The target was an FHA domain-containing protein from Nocardioides, possibly represented here by a single domain. The site combined strand residues with neighbouring loops, one of them rich in proline.

Target sequence: MSALVVEVDGRVLRLEGKQVYRIGRAIEADVVLTAGSVSRQHAELQASDYGWVLVDNGSQFGTYVDDERVTEYPIERRVTVRCGPPAPGATLAIIPAEEYDVAAATPVAPAAPPATASSPAAPSYVV

Starting nanobody sequence: EVQLVESGGGLVQAGGSLRLSCVASGIIDDDDLNAWYRQPPGNERDWVATIYGGETYYADSVKGRFTVSRDNAKNTLYLQMNSLEPEDTATYYCWDFARDIWGQGTLVTVSS

Predicted structure:
Amino acid sequence: MSALVVEVDGRVLRLEGKQVYRIGRAIEADVVLTAGSVSRQHAELQASDYGWVLVDNGSQFGTYVDDERVTEYPIERRVTVRCGPPAPGATLAIIPAEEYDVAAATPVAPAAPPATASSPAAPSYVV
Amino acid sequence: EVQLVESGGGLVQAGGSLRLSCVASGIIDDDDLNAWYRQPPGNERDWVATIYGGETYYADSVKGRFTVSRDNAKNTLYLQMNSLEPEDTATYYCWDFARDIWGQGTLVTVSS
């Protein structure tokens, strides 16, 4: 089973050895998010025959990719995900470990990722 | 159907206080996430404060000076702003996340 890498709050987490990873505010989650607008059991990463899928577990404030609400999202390459509203909320990057490991093997050493989650939201357009 | 209407803005001297109100035309309660944002002149809209359930959250620039609260019986969101600085000059908007609705805004001008 392939591994995933998650970047959140300036940390890098490597997820391996399971077929389901839990994302949420609950302390027993595999990816623990601290923003109060994140559901305790907000989302999961589930293994499938075709790779990993991000699945929203009916979260109160939703899971977003490119500011579009998703219920399922295939993880084929690096993706930035927002759990909950822009603020307070949580932003994380999910990367297939093969992609992450290839980038790390490149002669240009990647800088340690800056903290990317829980930043104050950029203003959205007024609708 | 729900509409949000802000009020309470105006001109105030630095160091002063203002209380903004945001009245909803429908029910808002502890299950709703409501927020205040502000748009300084010529700038983008910035997050100020959020209330969800019994918890409140603040941007670093306003912590200790601003307090967000909600009166569920009146369907009203409040922002108490103390120790105002000229940098707080902005149009202040209230927001309901789930319904994705904004109020019309209320202008706060802080003069030295």

All structures and binding outcomes described here were computed, not measured. Residues were numbered sequentially along each chain, without an antibody scheme.

In the starting model, nanobody L33 (CDR1), Y52 (CDR2) and F97 (CDR3) gathered around target F61, while nanobody W47, T50, Y57 and W95 met the target's P85–P88 loop. Each variant was made by editing the best nanobody so far, the baseline, and was compared with it.

## Variant 1

D31->T/Y52->S replaced an aspartate that grazed target Q60 and a tyrosine that hydrogen-bonded to Q60 and lay against target F61. The pair was predicted to be deleterious and was dropped. No reliable pose emerged, but serine was probably too short to stand in for the ring.

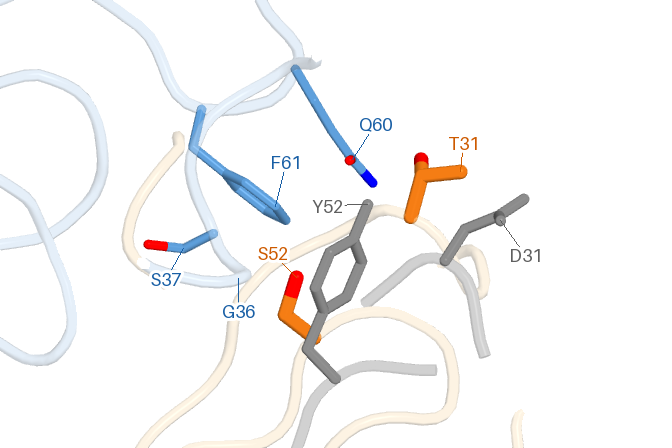
Y52->S and D31->T near target G36, S37, Q60 and F61, with old side chains gray, new ones orange and target residues blue. Throughout, dashed lines are the polar contacts of just the one model drawn; a bond that most other predictions lack is treated as absent in the text.

## Variant 2

D31->Y/Y52->R/Y57->F changed the same two positions and a tyrosine resting on target P88. It was inferior by the score and was discarded. Its placement was uncertain, although flexible, charged arginine may have covered target F61 less well than tyrosine.

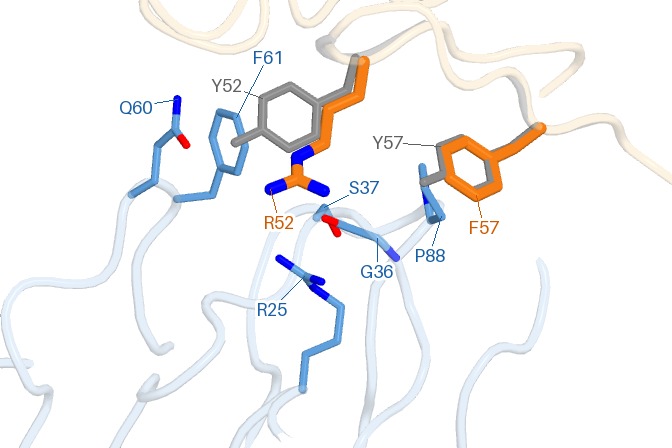
Y52->R and Y57->F laid onto the earlier pose, near target R25, Q60, F61 and P88.

## Variant 3

In T50->Q/Y52->H/F97->N, the tyrosine edit accompanied changes to a threonine hydrogen-bonded to the target A87 backbone and a phenylalanine touching target F61, Y64 and P85. The combination was expected to reduce affinity and was rejected. No dependable contacts were obtained; polar asparagine plausibly suited that hydrophobic patch poorly.

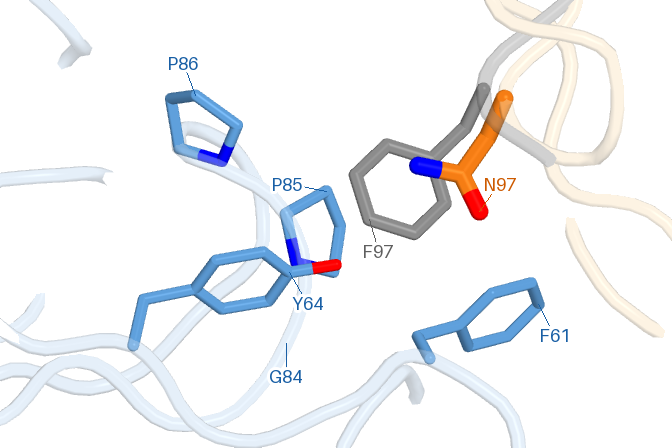
F97->N laid onto the earlier pose, near target F61, Y64 and P85.

## Variant 4

Y52->F/F97->W altered two rings beside target F61, removing a hydroxyl from one and enlarging the other. The baseline stood, as these edits were predicted to be deleterious. The pose was unresolved, and either a lost hydrogen bond to target Q60 or crowding by tryptophan could have contributed.

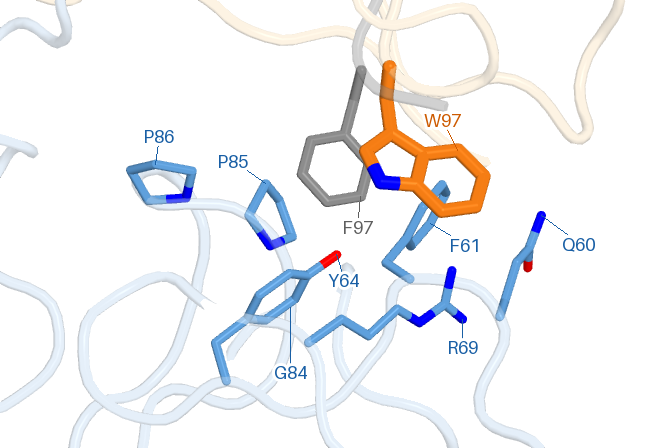
F97->W laid onto the earlier pose, near target F61, Y64, R69 and P85.

## Variant 5

Y52->W/A98->S replaced the tyrosine at target Q60 and F61, and an alanine with no steady target contact. The result was predicted to be neutral, leaving the baseline unchanged. The pose shifted: nanobody W52 spread across target G36, S37, F61 and P88, and S98 brushed target Q60 and F61. Broader packing may have offset the lost hydrogen bond.

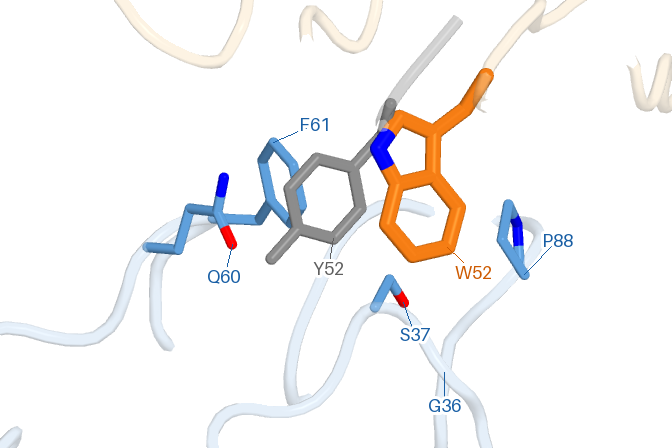
Y52->W near target G36, S37, Q60, F61 and P88.

## Variant 6

Y52->W/G53->E/A98->S repeated those edits and also replaced a glycine that had no steady target contact. This variant was expected to enhance affinity and became the baseline. Nanobody W52 and S98 made the same contacts as in variant 5. In the shifted pose, nanobody W47, Y57 and W95 gained contact with target P86, A87 and Y64, respectively, while T50 left target P88.

Comparison with variant 5 pointed to G53->E as the source of the gain in this background. The glutamate had no consistent partner on the target, so direct contact did not explain its effect.

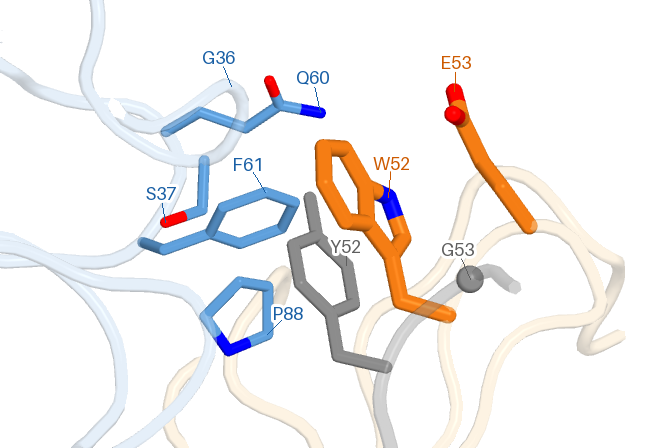
Y52->W and G53->E with target G36, S37, Q60, F61 and P88.

## Variant 7

D32->S/N34->L/Y57->N changed two CDR1 residues lacking steady target contacts and the tyrosine lying on target A87 and P88. Superior by the score, it became the new baseline. Nanobody N57 reached only target A87, and the CDR1 pair gained no contacts. An indirect effect on the shape of CDR1 was possible, but no edit was isolated.

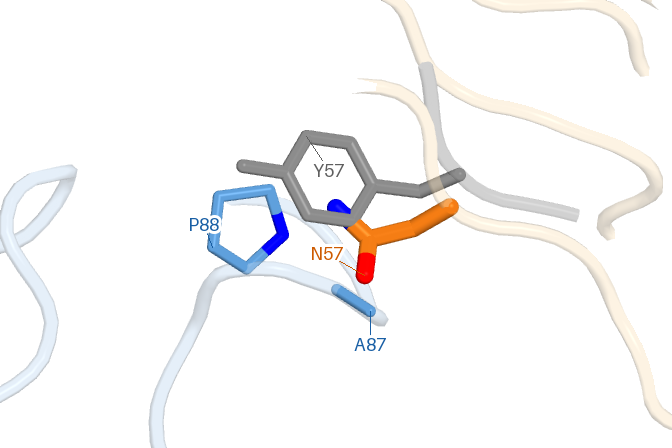
Y57->N near target A87 and P88.

## Variant 8

N57->Y/S98->Q/D100->S replaced the asparagine at target A87, the serine skimming target Q60 and F61, and an aspartate salt-bridged to target R69. Predicted affinity was essentially unchanged, and the edits were not kept. Nanobody Y57 regained target P88, Q98 lay against target F61, S100 hydrogen-bonded to target R69, and T50 added packing with target A87. These gains may have balanced the lost charge pair.

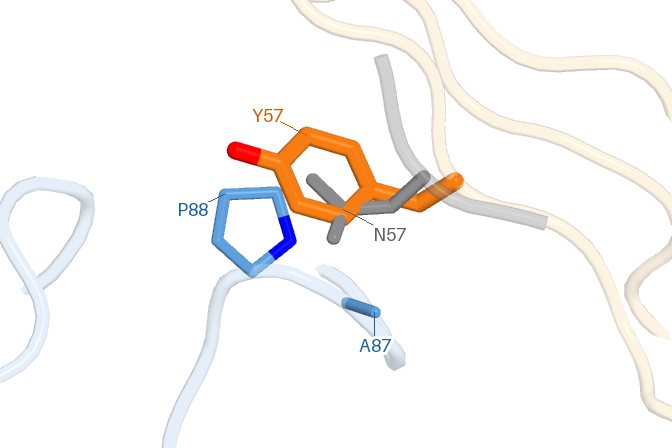
N57->Y near target A87 and P88.

## Variant 9

T50->P/N57->F/S98->K altered two residues contacting target A87 and the serine near target Q60 and F61. It was predicted to be strongly deleterious and was discarded. No trustworthy pose was found. Proline lacks threonine's hydroxyl and constrains the backbone, so it may have removed the hydrogen bond to target A87 and distorted CDR2.

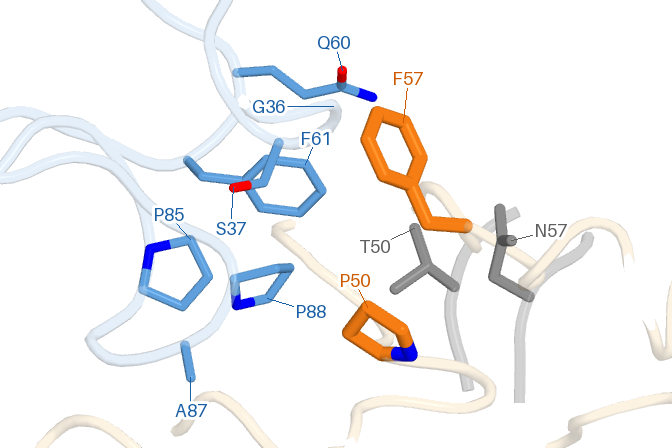
N57->F and T50->P with target F61, P85, A87 and P88.

## Variant 10

N57->Y/S98->A returned the asparagine at target A87 and the serine grazing target Q60 and F61 to their starting identities. The pair was predicted to be beneficial and was carried forward. Nanobody Y57 again spanned target A87 and P88, and A98 settled against target F61. A ring against proline and a methyl against phenylalanine probably improved the nonpolar fit, and, unlike in variant 8, the salt bridge to target R69 remained.

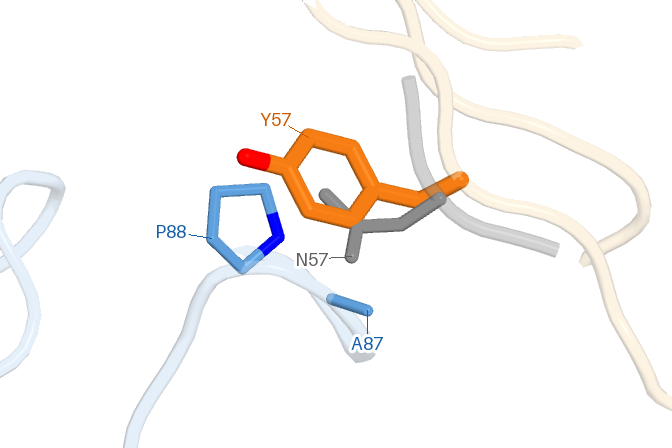
N57->Y beside target A87 and P88.

## Variant 11

W52->F/Y57->R/D100->F replaced the tryptophan spanning target G36, S37, F61 and P88, the tyrosine on target A87 and P88, and the aspartate paired with target R69. The variant was far inferior by the score and was rejected.

Nanobody F52 reached only target S37 and F61, while R57 kept the tyrosine's partners. Nanobody F100 touched target F61, G62 and R69, but R69 lost both its salt bridge and a hydrogen bond to the nanobody F97 backbone. The added nonpolar contact apparently could not make up for these losses.

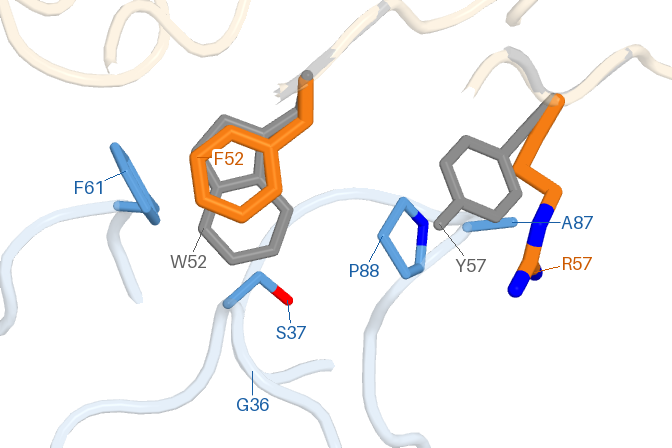
W52->F and Y57->R, with the old binder laid onto the new pose, near target G36, S37, F61, A87 and P88.

## Variant 12

L34->N/E53->R/A98->S changed two residues without steady target contacts and the alanine against target F61. It was expected to reduce affinity sharply, so the baseline stood. Nanobody S98 only skimmed target Q60 and F61, W95 gained contact with target Y64, and the other two edited residues still had no steady partner. These small differences did not explain so large a loss, which suggested indirect effects of the charge reversal or the missing leucine.

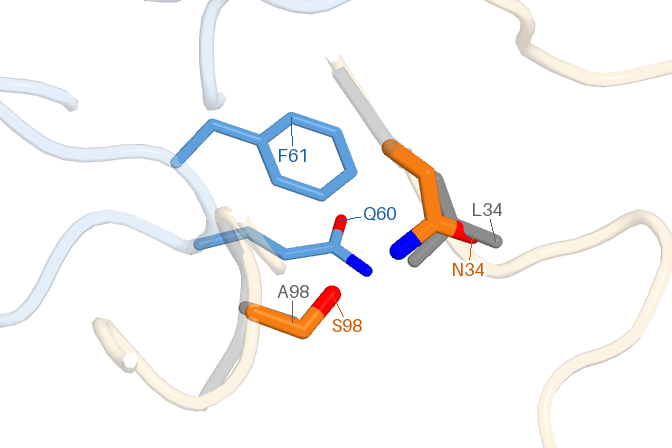
A98->S and L34->N with target Q60 and F61.

## Variant 13

L33->E/Y57->T/D100->N removed a leucine touching target F61 and P85, the ring on target A87 and P88, and the charge facing target R69. The set was predicted to be highly deleterious and was dropped. The nanobody could not be placed reliably. A carboxylate against nonpolar rings was a likely cost, as was the loss of the salt bridge.

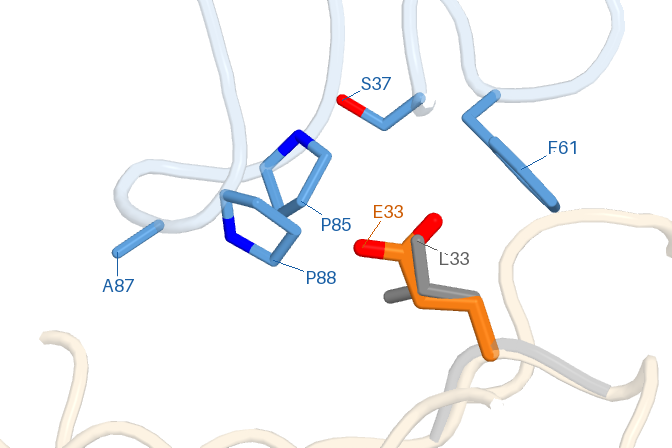
L33->E laid onto the earlier pose, near target S37, F61 and P85.

## Variant 14

F97->I/D100->S replaced the phenylalanine at target F61, Y64 and P85 and the aspartate paired with target R69. By the score it was markedly inferior, and it was not kept. Its binding mode was unresolved. Because D100->S had also appeared in the neutral variant 8, loss of the ring was the stronger suspect, although other edits there may have masked a cost.

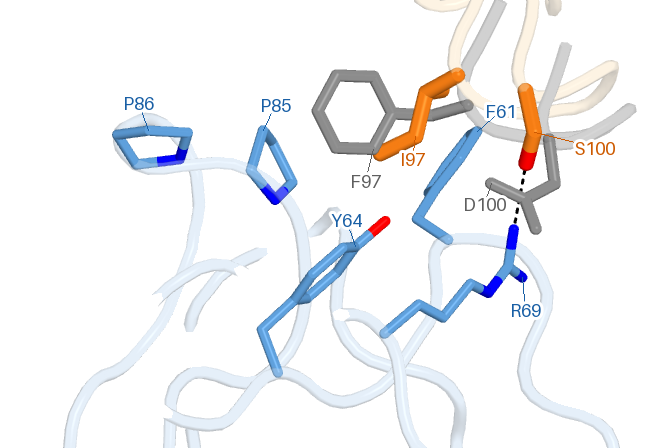
F97->I and D100->S with target F61, Y64, R69 and P85.

## Variant 15

T50->M/Y57->I/F97->V put aliphatic side chains in place of the threonine bonded to target A87, the tyrosine on target A87 and P88, and the phenylalanine at target F61, Y64 and P85. A large reduction in affinity was expected, and the baseline was retained. No convincing pose resulted. Hydrophobicity alone seemed an inadequate substitute for flat rings and a hydrogen bond.

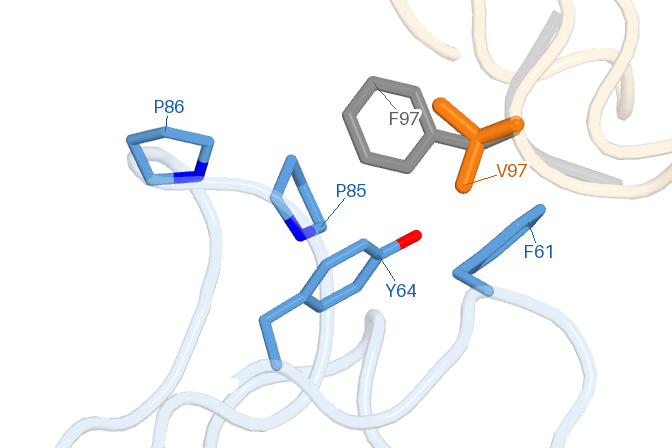
F97->V laid onto the earlier pose, near target F61, Y64, P85 and P86.

## Variant 16

F97->V/A98->T/D100->Y changed the same phenylalanine, the alanine at target F61 and the aspartate at target R69. These CDR3 edits were predicted to be strongly deleterious and were rejected. Nanobody V97 kept target F61 but lost Y64 and P85, and T98 only grazed target F61. Nanobody Y100 lay against target R69 without a salt bridge. New contact between nanobody W95 and target Y64 apparently did not compensate.

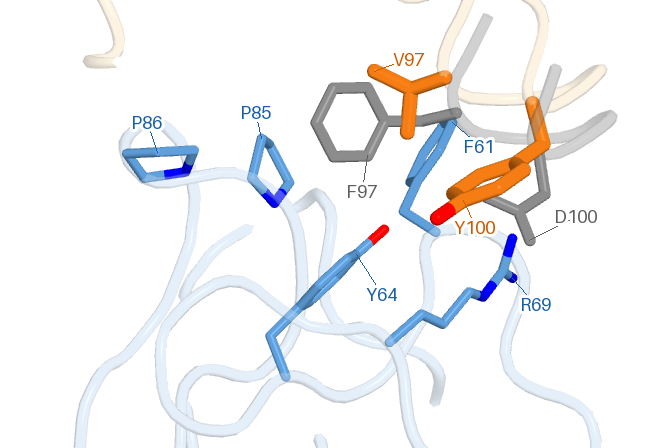
F97->V and D100->Y near target F61, Y64, R69 and P85.

## Variant 17

W52->Q/Y57->M/F97->W replaced two rings contacting target F61 and the tyrosine on target A87 and P88. It proved far inferior by the score and was discarded. Its contacts could not be assigned with confidence. Glutamine probably lacked the breadth of the tryptophan it replaced, and the larger ring at nanobody position 97 may have fitted poorly, consistent with variant 4.

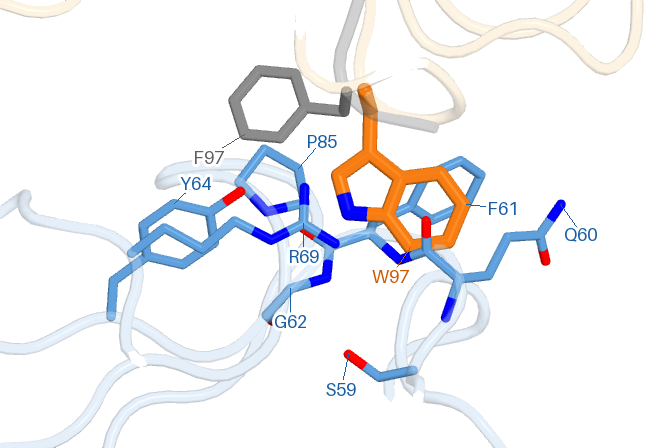
F97->W laid onto the earlier pose, near target F61, Y64, R69 and P85.

## Final design and target preferences

Variant 10 was the best design overall and was expected to enhance affinity greatly relative to the start. Its net edits were D32->S/N34->L/Y52->W/G53->E, and its interface was predicted with confidence.

Final nanobody sequence: EVQLVESGGGLVQAGGSLRLSCVASGIIDDDSLLAWYRQPPGNERDWVATIWEGETYYADSVKGRFTVSRDNAKNTLYLQMNSLEPEDTATYYCWDFARDIWGQGTLVTVSS

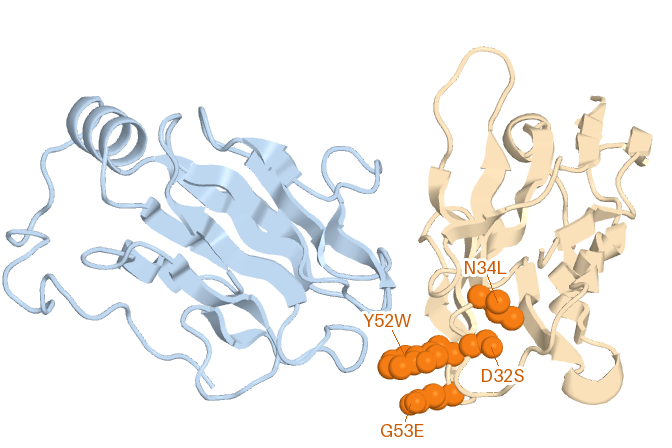
The final complex, with the target pale blue, the binder pale orange and side chains that differ from the start as orange spheres.

The predictions favored a binder that surrounded target F61 and the P85–P88 loop with nonpolar surface. On the nanobody, this meant leucine at 33, phenylalanine at 97, a small alanine at 98 and a broad tryptophan at 52, with W47 and Y57 along the proline-rich loop. Polar anchors completed the interface: nanobody T50 bonded to the target A87 backbone, and nanobody D100 and the F97 backbone engaged target R69. Among nanobody residues without steady contacts, glutamate at 53 was favored, and S32 and L34 arrived together in a beneficial variant.

The predictions disfavored every variant that replaced nanobody F97, L33 or T50, or put anything but tyrosine or tryptophan at 52. Arginine at 53 also accompanied a large loss, and no variant lacking D100 improved on its baseline. Because these edits all came in combination, they marked likely liabilities rather than established individual effects.